# Tuning a nanobody against a DUF1871 protein

The target is a DUF1871 domain-containing protein from Bacillota: MKYNKIEKIINDWDPINLFPYSPPDEYRTEIEKIYNSCDKVCDKEALGRLIYKVFVDEFGDDVFKFNVNKCVEIAGLILSEDTL

The starting binder is a 126-residue nanobody: QVQLVESGGGLVQAGGSLRLSCAVSGRTYRSDDYGWFRQAPGKEREFVATISGRRGDTLYADSVKGRFTISRDTAKNMVFLQMNSLKIEDTALYYCAVAKVIYRPLYFGPDEADYWGQGTQVTVSS

The two are predicted to dock like this:
């Protein structure tokens, strides 16, 4: 799982609507937590739960409005290979 | 459902120092921003200092720059205001406040605060 893939998918998603007002690296802390916690092999469901926990722990569920199912969808995008 | 409890206020002579503390509890997050505000009798509540949660950036009102320092102990969930070289015009009720991060990357004013403490009185005498 590559750092730059996580970065691209998370930044494009922008789940807190921080852009364009925030610096382009504003999600760096969340991306690093995701990368470091699933740096090795991580299935879609586990990565989805990790993404959910990372954002809720940071922002709270009154700011982070997405559910675990959406985070599993995002995990699928992160884990997908361009050729497959 | 954040609770803020200020302490450390009191009576101090001009030129003296005080350190205000704010104990923060409840549903708090690393992204929360904190600030100190003050209200003198007959005046509107005014910005004193803020510290951003995510980046640790600080901002100060021009009237307190170089004299006041905002800081944070994230492990104890505390916010502090060190006030040096106090002046009579610093006399006010001082409030701790928290703002949740919503589309605001740097700092907040009083209109953006989500929760307030009850305040601690600082009185500076000549």
């Amino acid at each position: 799982m590559k750092y730059n893939k996580i970065e691209k998918i998370i930044n494009d998603w922008d789940p807190i609507n921080l852009f364009p007002y925030s610096p382009p690296d504003e999600y760096r802390t969340e991306i690093e937590k995701i990368y470091n916690s699933c740096d090795k092999v991580c299935d879609k469901e586990a990565l989805g739960r990790l993404i959910y926990k990372v954002f809720v722990d940071e922002f709270g569920d009154d700011v982070f409005k997405f559910n675990v199912n959406k985070c599993v969808e995002i995990a699928g995008l992160i884990l997908s290979e361009d050729t497959l | 459902q954040v609770q803020l409890v200020e302490s450390g206020g009191g009576l101090v002579q001009a030129g003296g120092s005080l350190r205000l503390s704010c104990a923060v509890s409840g549903r708090t997050y690393r992204s929360d921003d904190y600030g100190w505000f003050r209200q003198a009798p007959g005046k509107e509540r005014e910005f004193v200092a803020t510290i951003s949660g995510r980046r640790g950036d600080t901002l100060y009102a021009d009237s307190v720059k170089g004299r006041f320092t905002i800081s944070r102990d994230t492990a104890k969930n505390m916010v502090f205001l060190q006030m040096n070289s106090l002046k009579i015009e610093d006399t006010a009720l001082y409030y701790c406040a928290v703002a949740k991060v919503i589309y605001r990357p740097l700092y907040f004013g009083p209109d953006e605060a989500d929760y307030w403490g009850q305040g601690t009185q600082v009185t500076v005498s000549s």

Residues are numbered sequentially along each chain, with no antibody scheme. All structures and binding effects here are computed rather than measured, and may be mistaken.

The target site mixes acidic residues (E26, E30, E58) with nonpolar ones (L18, F59, V63). In the binder's CDR1, Y29, R30 and S31 lie along target residues E58 to G60, and R27 pairs with target D61. In CDR2, R54 and R55 face the glutamates, while Y103 of CDR3 rests on target N17. This design is the first lead.

1. Due to Y29P, R30F and S31Y, the predicted interaction is undermined. The original residues all touch target E58, with R30 forming salt bridges to it and to target E30. The candidate cannot be placed reliably, but losing a positive charge, constraining the loop and adding bulk are all plausible costs.

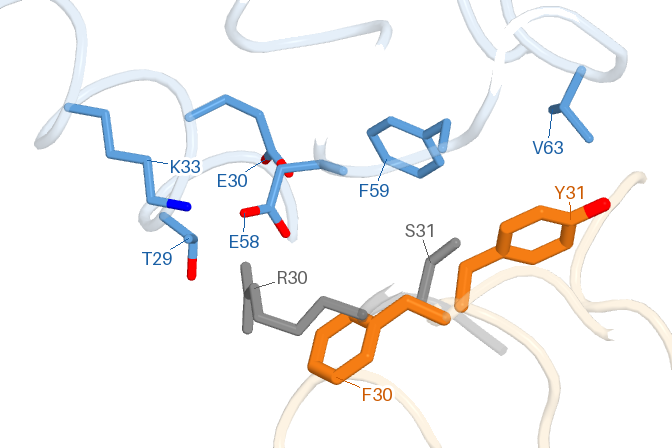
S31Y and R30F near target E30, E58 and F59, with old side chains in gray, new ones in orange and target residues in blue. Dashes in these pictures mark polar contacts in a single prediction; the description keeps to bonds found in a majority of the models.

2. Following R27E, V101D and Y103L, predicted affinity decreases relative to the current lead. Binder R27 pairs with target D61, V101 grazes target I16, L18 and V63, and Y103 meets target N17. The new contacts are uncertain, though the added carboxylates probably suit this acidic site poorly.

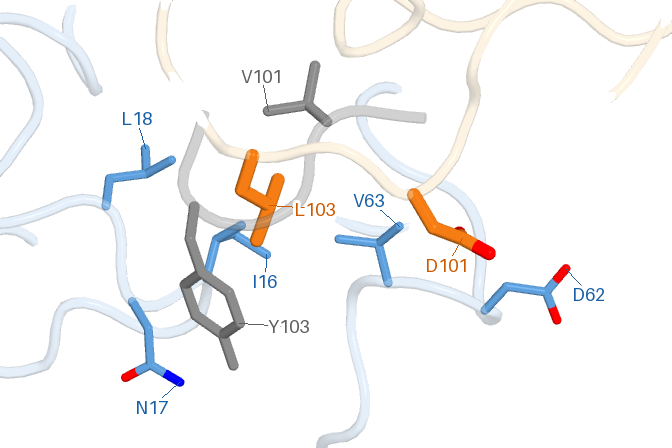
Y103L and V101D beside target I16, N17, L18, D62 and V63.

3. For Y29A, R54A and R55F, the computed effect on binding is unfavorable. In the current lead, Y29 covers target E58 to G60, R54 bridges target E26, E30 and E58, and R55 also pairs with E26. No dependable binding geometry emerges, perhaps because those glutamates lose both arginines.

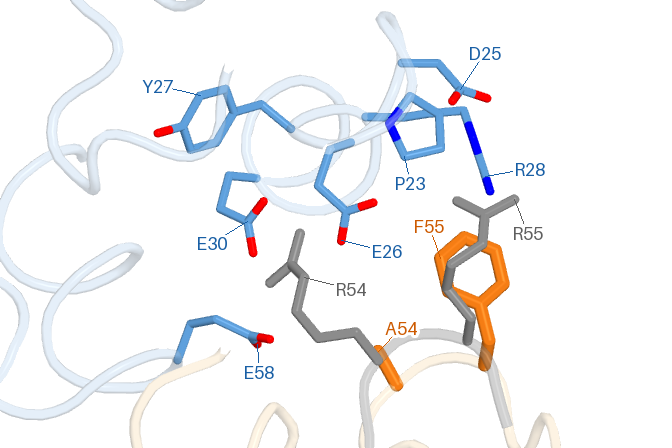
R55F and R54A, overlaid on the earlier pose, near target P23, E26, E30 and E58.

4. With S31A alone, the modelled interaction is reinforced. Serine hydrogen-bonds to the backbone of target E58. Alanine bonds there through its own backbone and still sits against target E58 and F59, which suggests the hydroxyl is unnecessary. Although binder Y29 loses contact with target E58, and Y103 with target N17, this candidate becomes the current lead.

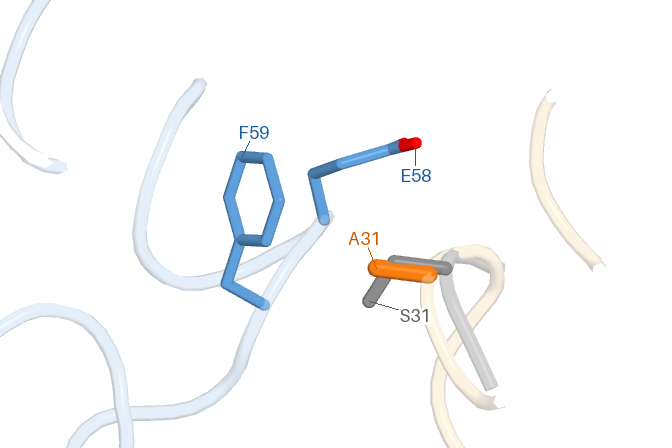
S31A against target E58 and F59.

5. After R55H, I102P, R104F and Y107R, expected affinity increases. Binder positions 102 and 104 start without stable contacts, but P102 now lies against target L18 and F59, and F104 against target Y21, S22 and E26. H55 trades salt bridges with target D25 and E26 for a hydrogen bond to E26, while position 107 stays unengaged. The added CDR3 packing may help, though its share is not isolated. All four replacements carry forward.

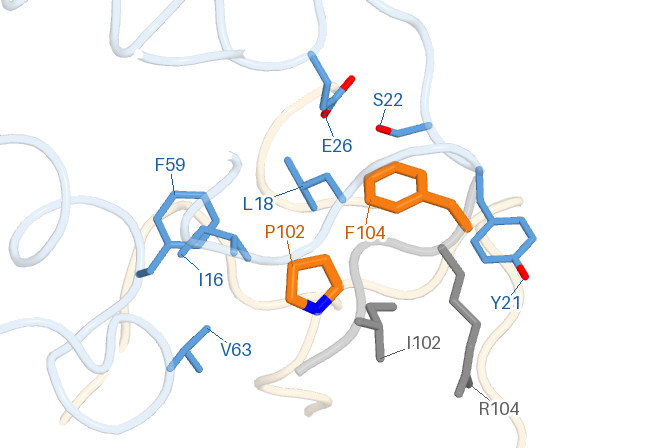
R104F and I102P among target L18, Y21, S22, E26 and F59.

6. The set R30H, R54W, H55S and F104S has a strongly unfavorable predicted effect. It removes arginine salt bridges to target E26, E30 and E58, along with the rings that meet target E26 and Y21. The resulting complex is uncertain, possibly because so many anchors go at once.

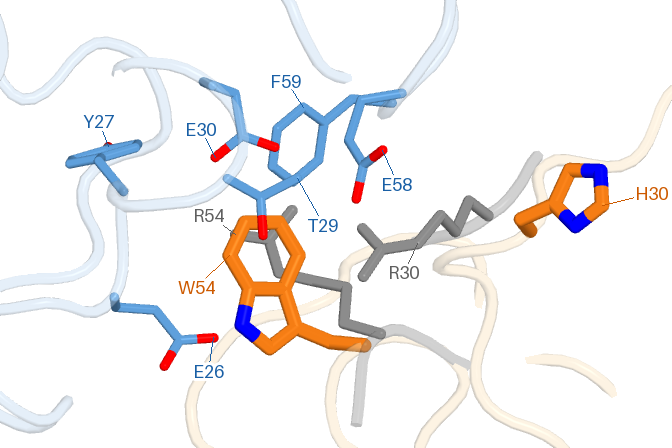
R54W and R30H, overlaid on the earlier pose, near target E26, E30, E58 and F59.

7. Due to Y29G, R30K and K100R, the computed interaction is severely undermined. Glycine gives up the tyrosine's packing against target F59 and G60. K30 still touches target E58, but loses the salt bridge and lies near the target's like-charged K33. R100 gains a salt bridge to target D62 and a hydrogen bond to the F59 backbone, apparently too little to compensate.

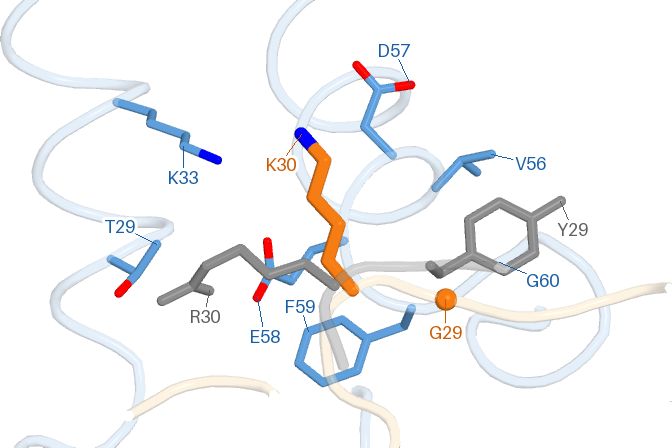
R30K and Y29G beside target K33, E58, F59 and G60.

8. Following Y29V, R30P, P102M and F104R, predicted affinity decreases sharply. V29 reaches target F59 but not G60, and P30 cannot form a salt bridge with target E58. M102 loses the hold on target L18 and F59, while R104 only brushes target Y21. Thinner contact in both loops is the likely cause.

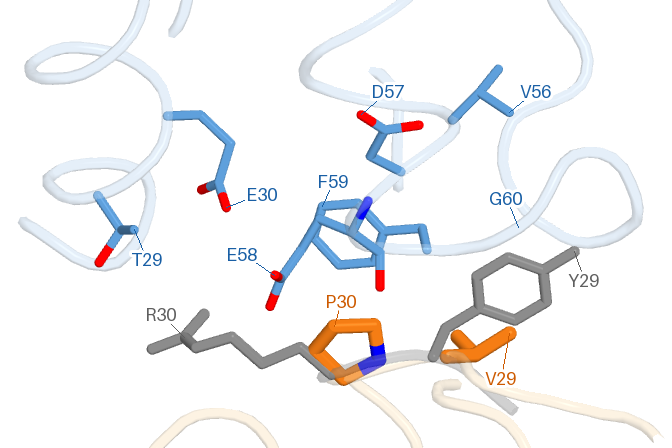
Y29V and R30P along target E58, F59 and G60.

9. For R27Y, R54I and F104V, the modelled effect is highly unfavorable for binding. The arginines' salt bridges to target D61, E26, E30 and E58 become impossible, and valine offers target Y21 less surface than phenylalanine does. Without a trustworthy pose, these explanations remain tentative.

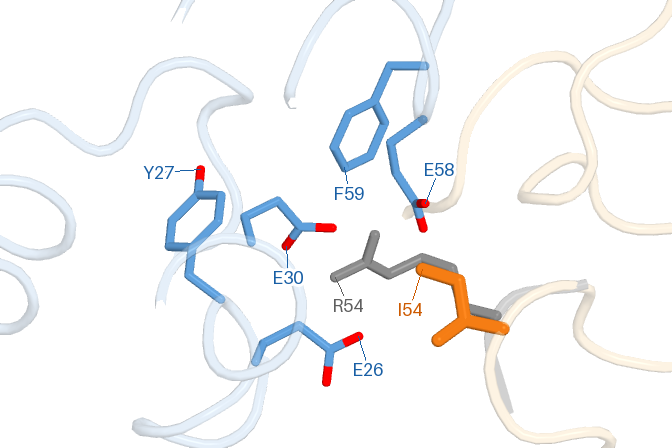
R54I, overlaid on the earlier pose, near target E26, E30, E58 and F59.

10. With Y29V alone, the predicted interaction is undermined. Valine keeps target F59 but loses G60. Elsewhere, binder P102 slips off target F59 and F104 off target E26, while R27 and R30 gain polar contacts. The tyrosine ring may therefore help seat the whole interface, and it stays in the current lead.

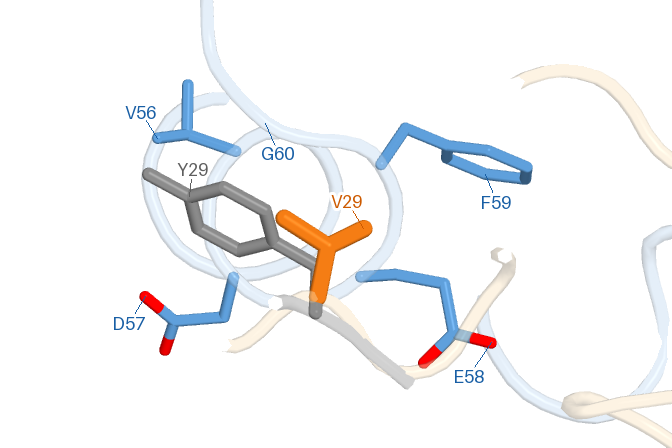
Y29V beside target residues V56 to G60.

11. After A31L, R54K, H55K and P102D, expected affinity decreases greatly, and the binder's placement is unresolved. Leucine may crowd target E58 and F59, and aspartate puts charge where proline meets target L18 and F59. The lysines are positive, but may not reproduce the hydrogen bonds that R54 and H55 make with target E26.

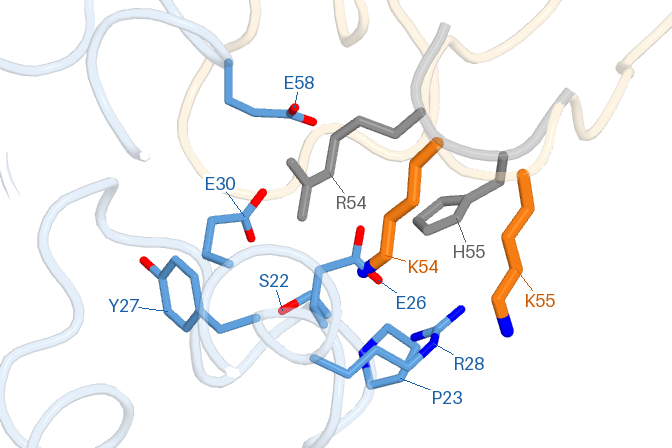
R54K and H55K, overlaid on the earlier pose, near target P23, E26, E30 and E58.

12. The reversion H55R has an unfavorable computed effect on binding. Histidine lies against target E26 and hydrogen-bonds to it, whereas arginine touches target P23 and forms salt bridges with D25 and E26. The contacts alone do not explain the preference, but extra salt bridges evidently guarantee no gain.

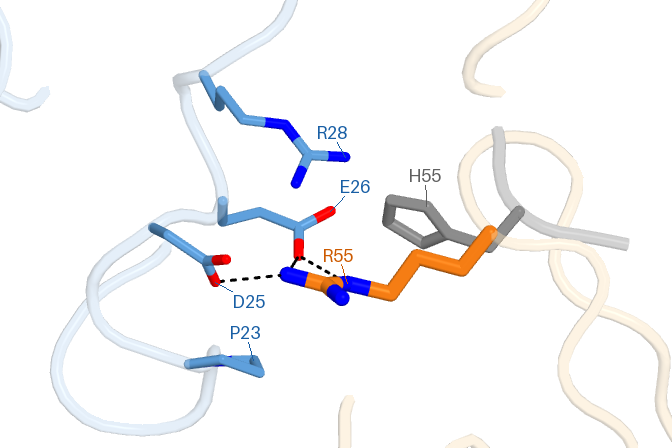
H55R near target P23, D25, E26 and R28.

13. Due to Y29S, R30S and K100S, the modelled interaction is badly undermined. In the current lead, Y29 covers target F59 and G60, R30 pairs with target E58, and K100 skims target V63. The candidate has no reliable pose, and serines are probably too short to replace these contacts.

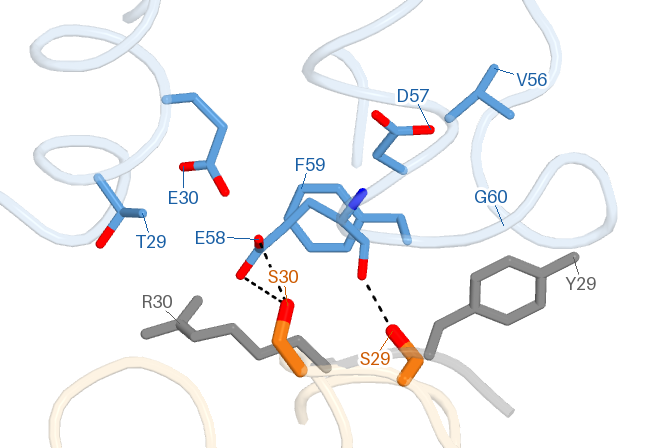
Y29S and R30S beside target E30, E58, F59 and G60.

14. Following A31D, V101T and F104Y, predicted affinity decreases steeply. Aspartate brings a negative charge to where alanine nestles against target E58, so repulsion is plausible. The other replacements add hydroxyls where the binder meets target V63 and Y21. The new geometry is uncertain, and no single cause can be assigned.

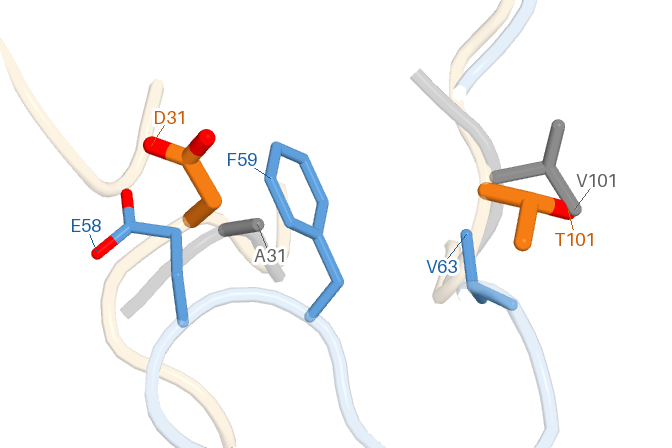
A31D and V101T, overlaid on the earlier pose, near target E58, F59 and V63.

15. For D32N, V101R and E112Q, the predicted effect is favorable for binding. R101 leans on target V63 as valine does, and positions 32 and 112 make no lasting target contact before or after. Binder K100, however, gains a salt bridge to target D62. Each replacement makes the binder more positive, which may suit the acidic site. All three enter the current lead.

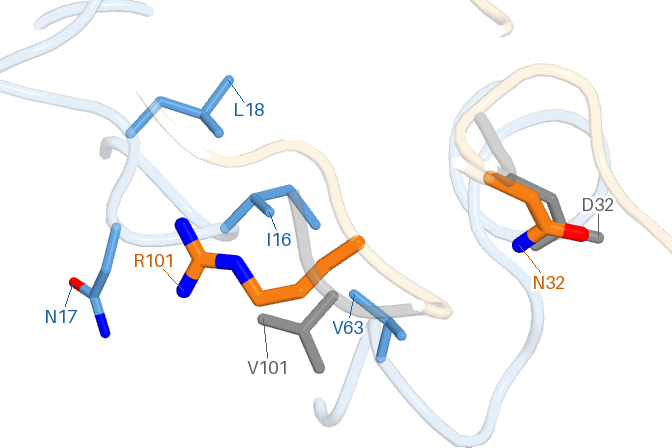
V101R and D32N with target I16, N17, L18 and V63.

16. With D33T, A99S and Y103L, the computed interaction is essentially undisturbed. None of these positions holds a stable target contact in either form, which may explain the tolerance. Binder F104 picks up target L18 without clear benefit, and the current lead is kept.

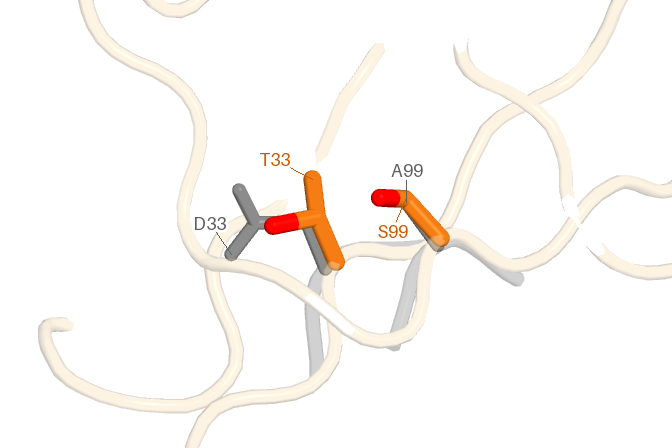
D33T and A99S, with no target residue close enough to draw.

The best design is candidate 15, which carries S31A, D32N, R55H, V101R, I102P, R104F, Y107R and E112Q. Its interface is modelled with confidence, and its predicted binding is far better than that of the starting nanobody.

Its sequence is: QVQLVESGGGLVQAGGSLRLSCAVSGRTYRANDYGWFRQAPGKEREFVATISGRHGDTLYADSVKGRFTISRDTAKNMVFLQMNSLKIEDTALYYCAVAKRPYFPLRFGPDQADYWGQGTQVTVSS

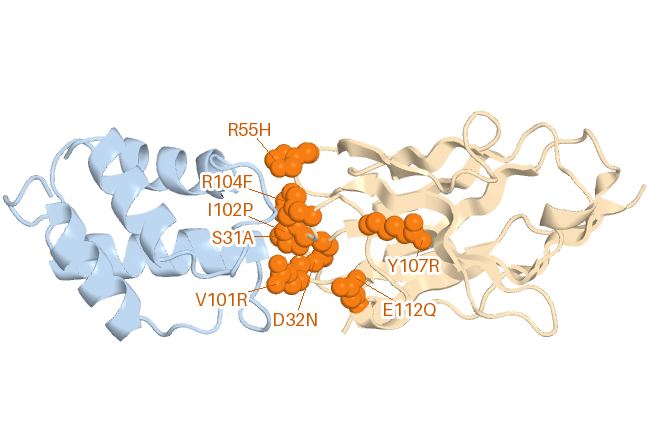
The final complex, with the target in pale blue, the binder in pale orange and side chains that differ from the start as orange spheres.

Against this target, the predictions favor well-placed positive charges flanked by close packing. Binder R54 serves target E26, E30 and E58, R30 pairs with E58, and K100 reaches target D62, although none of these is tested alone. Single replacements support tyrosine over valine at binder position 29, alanine over serine at 31, and histidine over arginine at 55. In CDR3, the favored combination sets P102 against target F59, F104 against target Y21 to P23 and E26, and R101 against target V63.

The predictions disfavor candidates that remove the arginines at 30 or 54, shrink the ring at 29, put bulk at 31, or add acidic side chains at the interface, though most of that evidence comes from combined replacements. A more positive binder appears helpful, provided each side chain also fits its own position.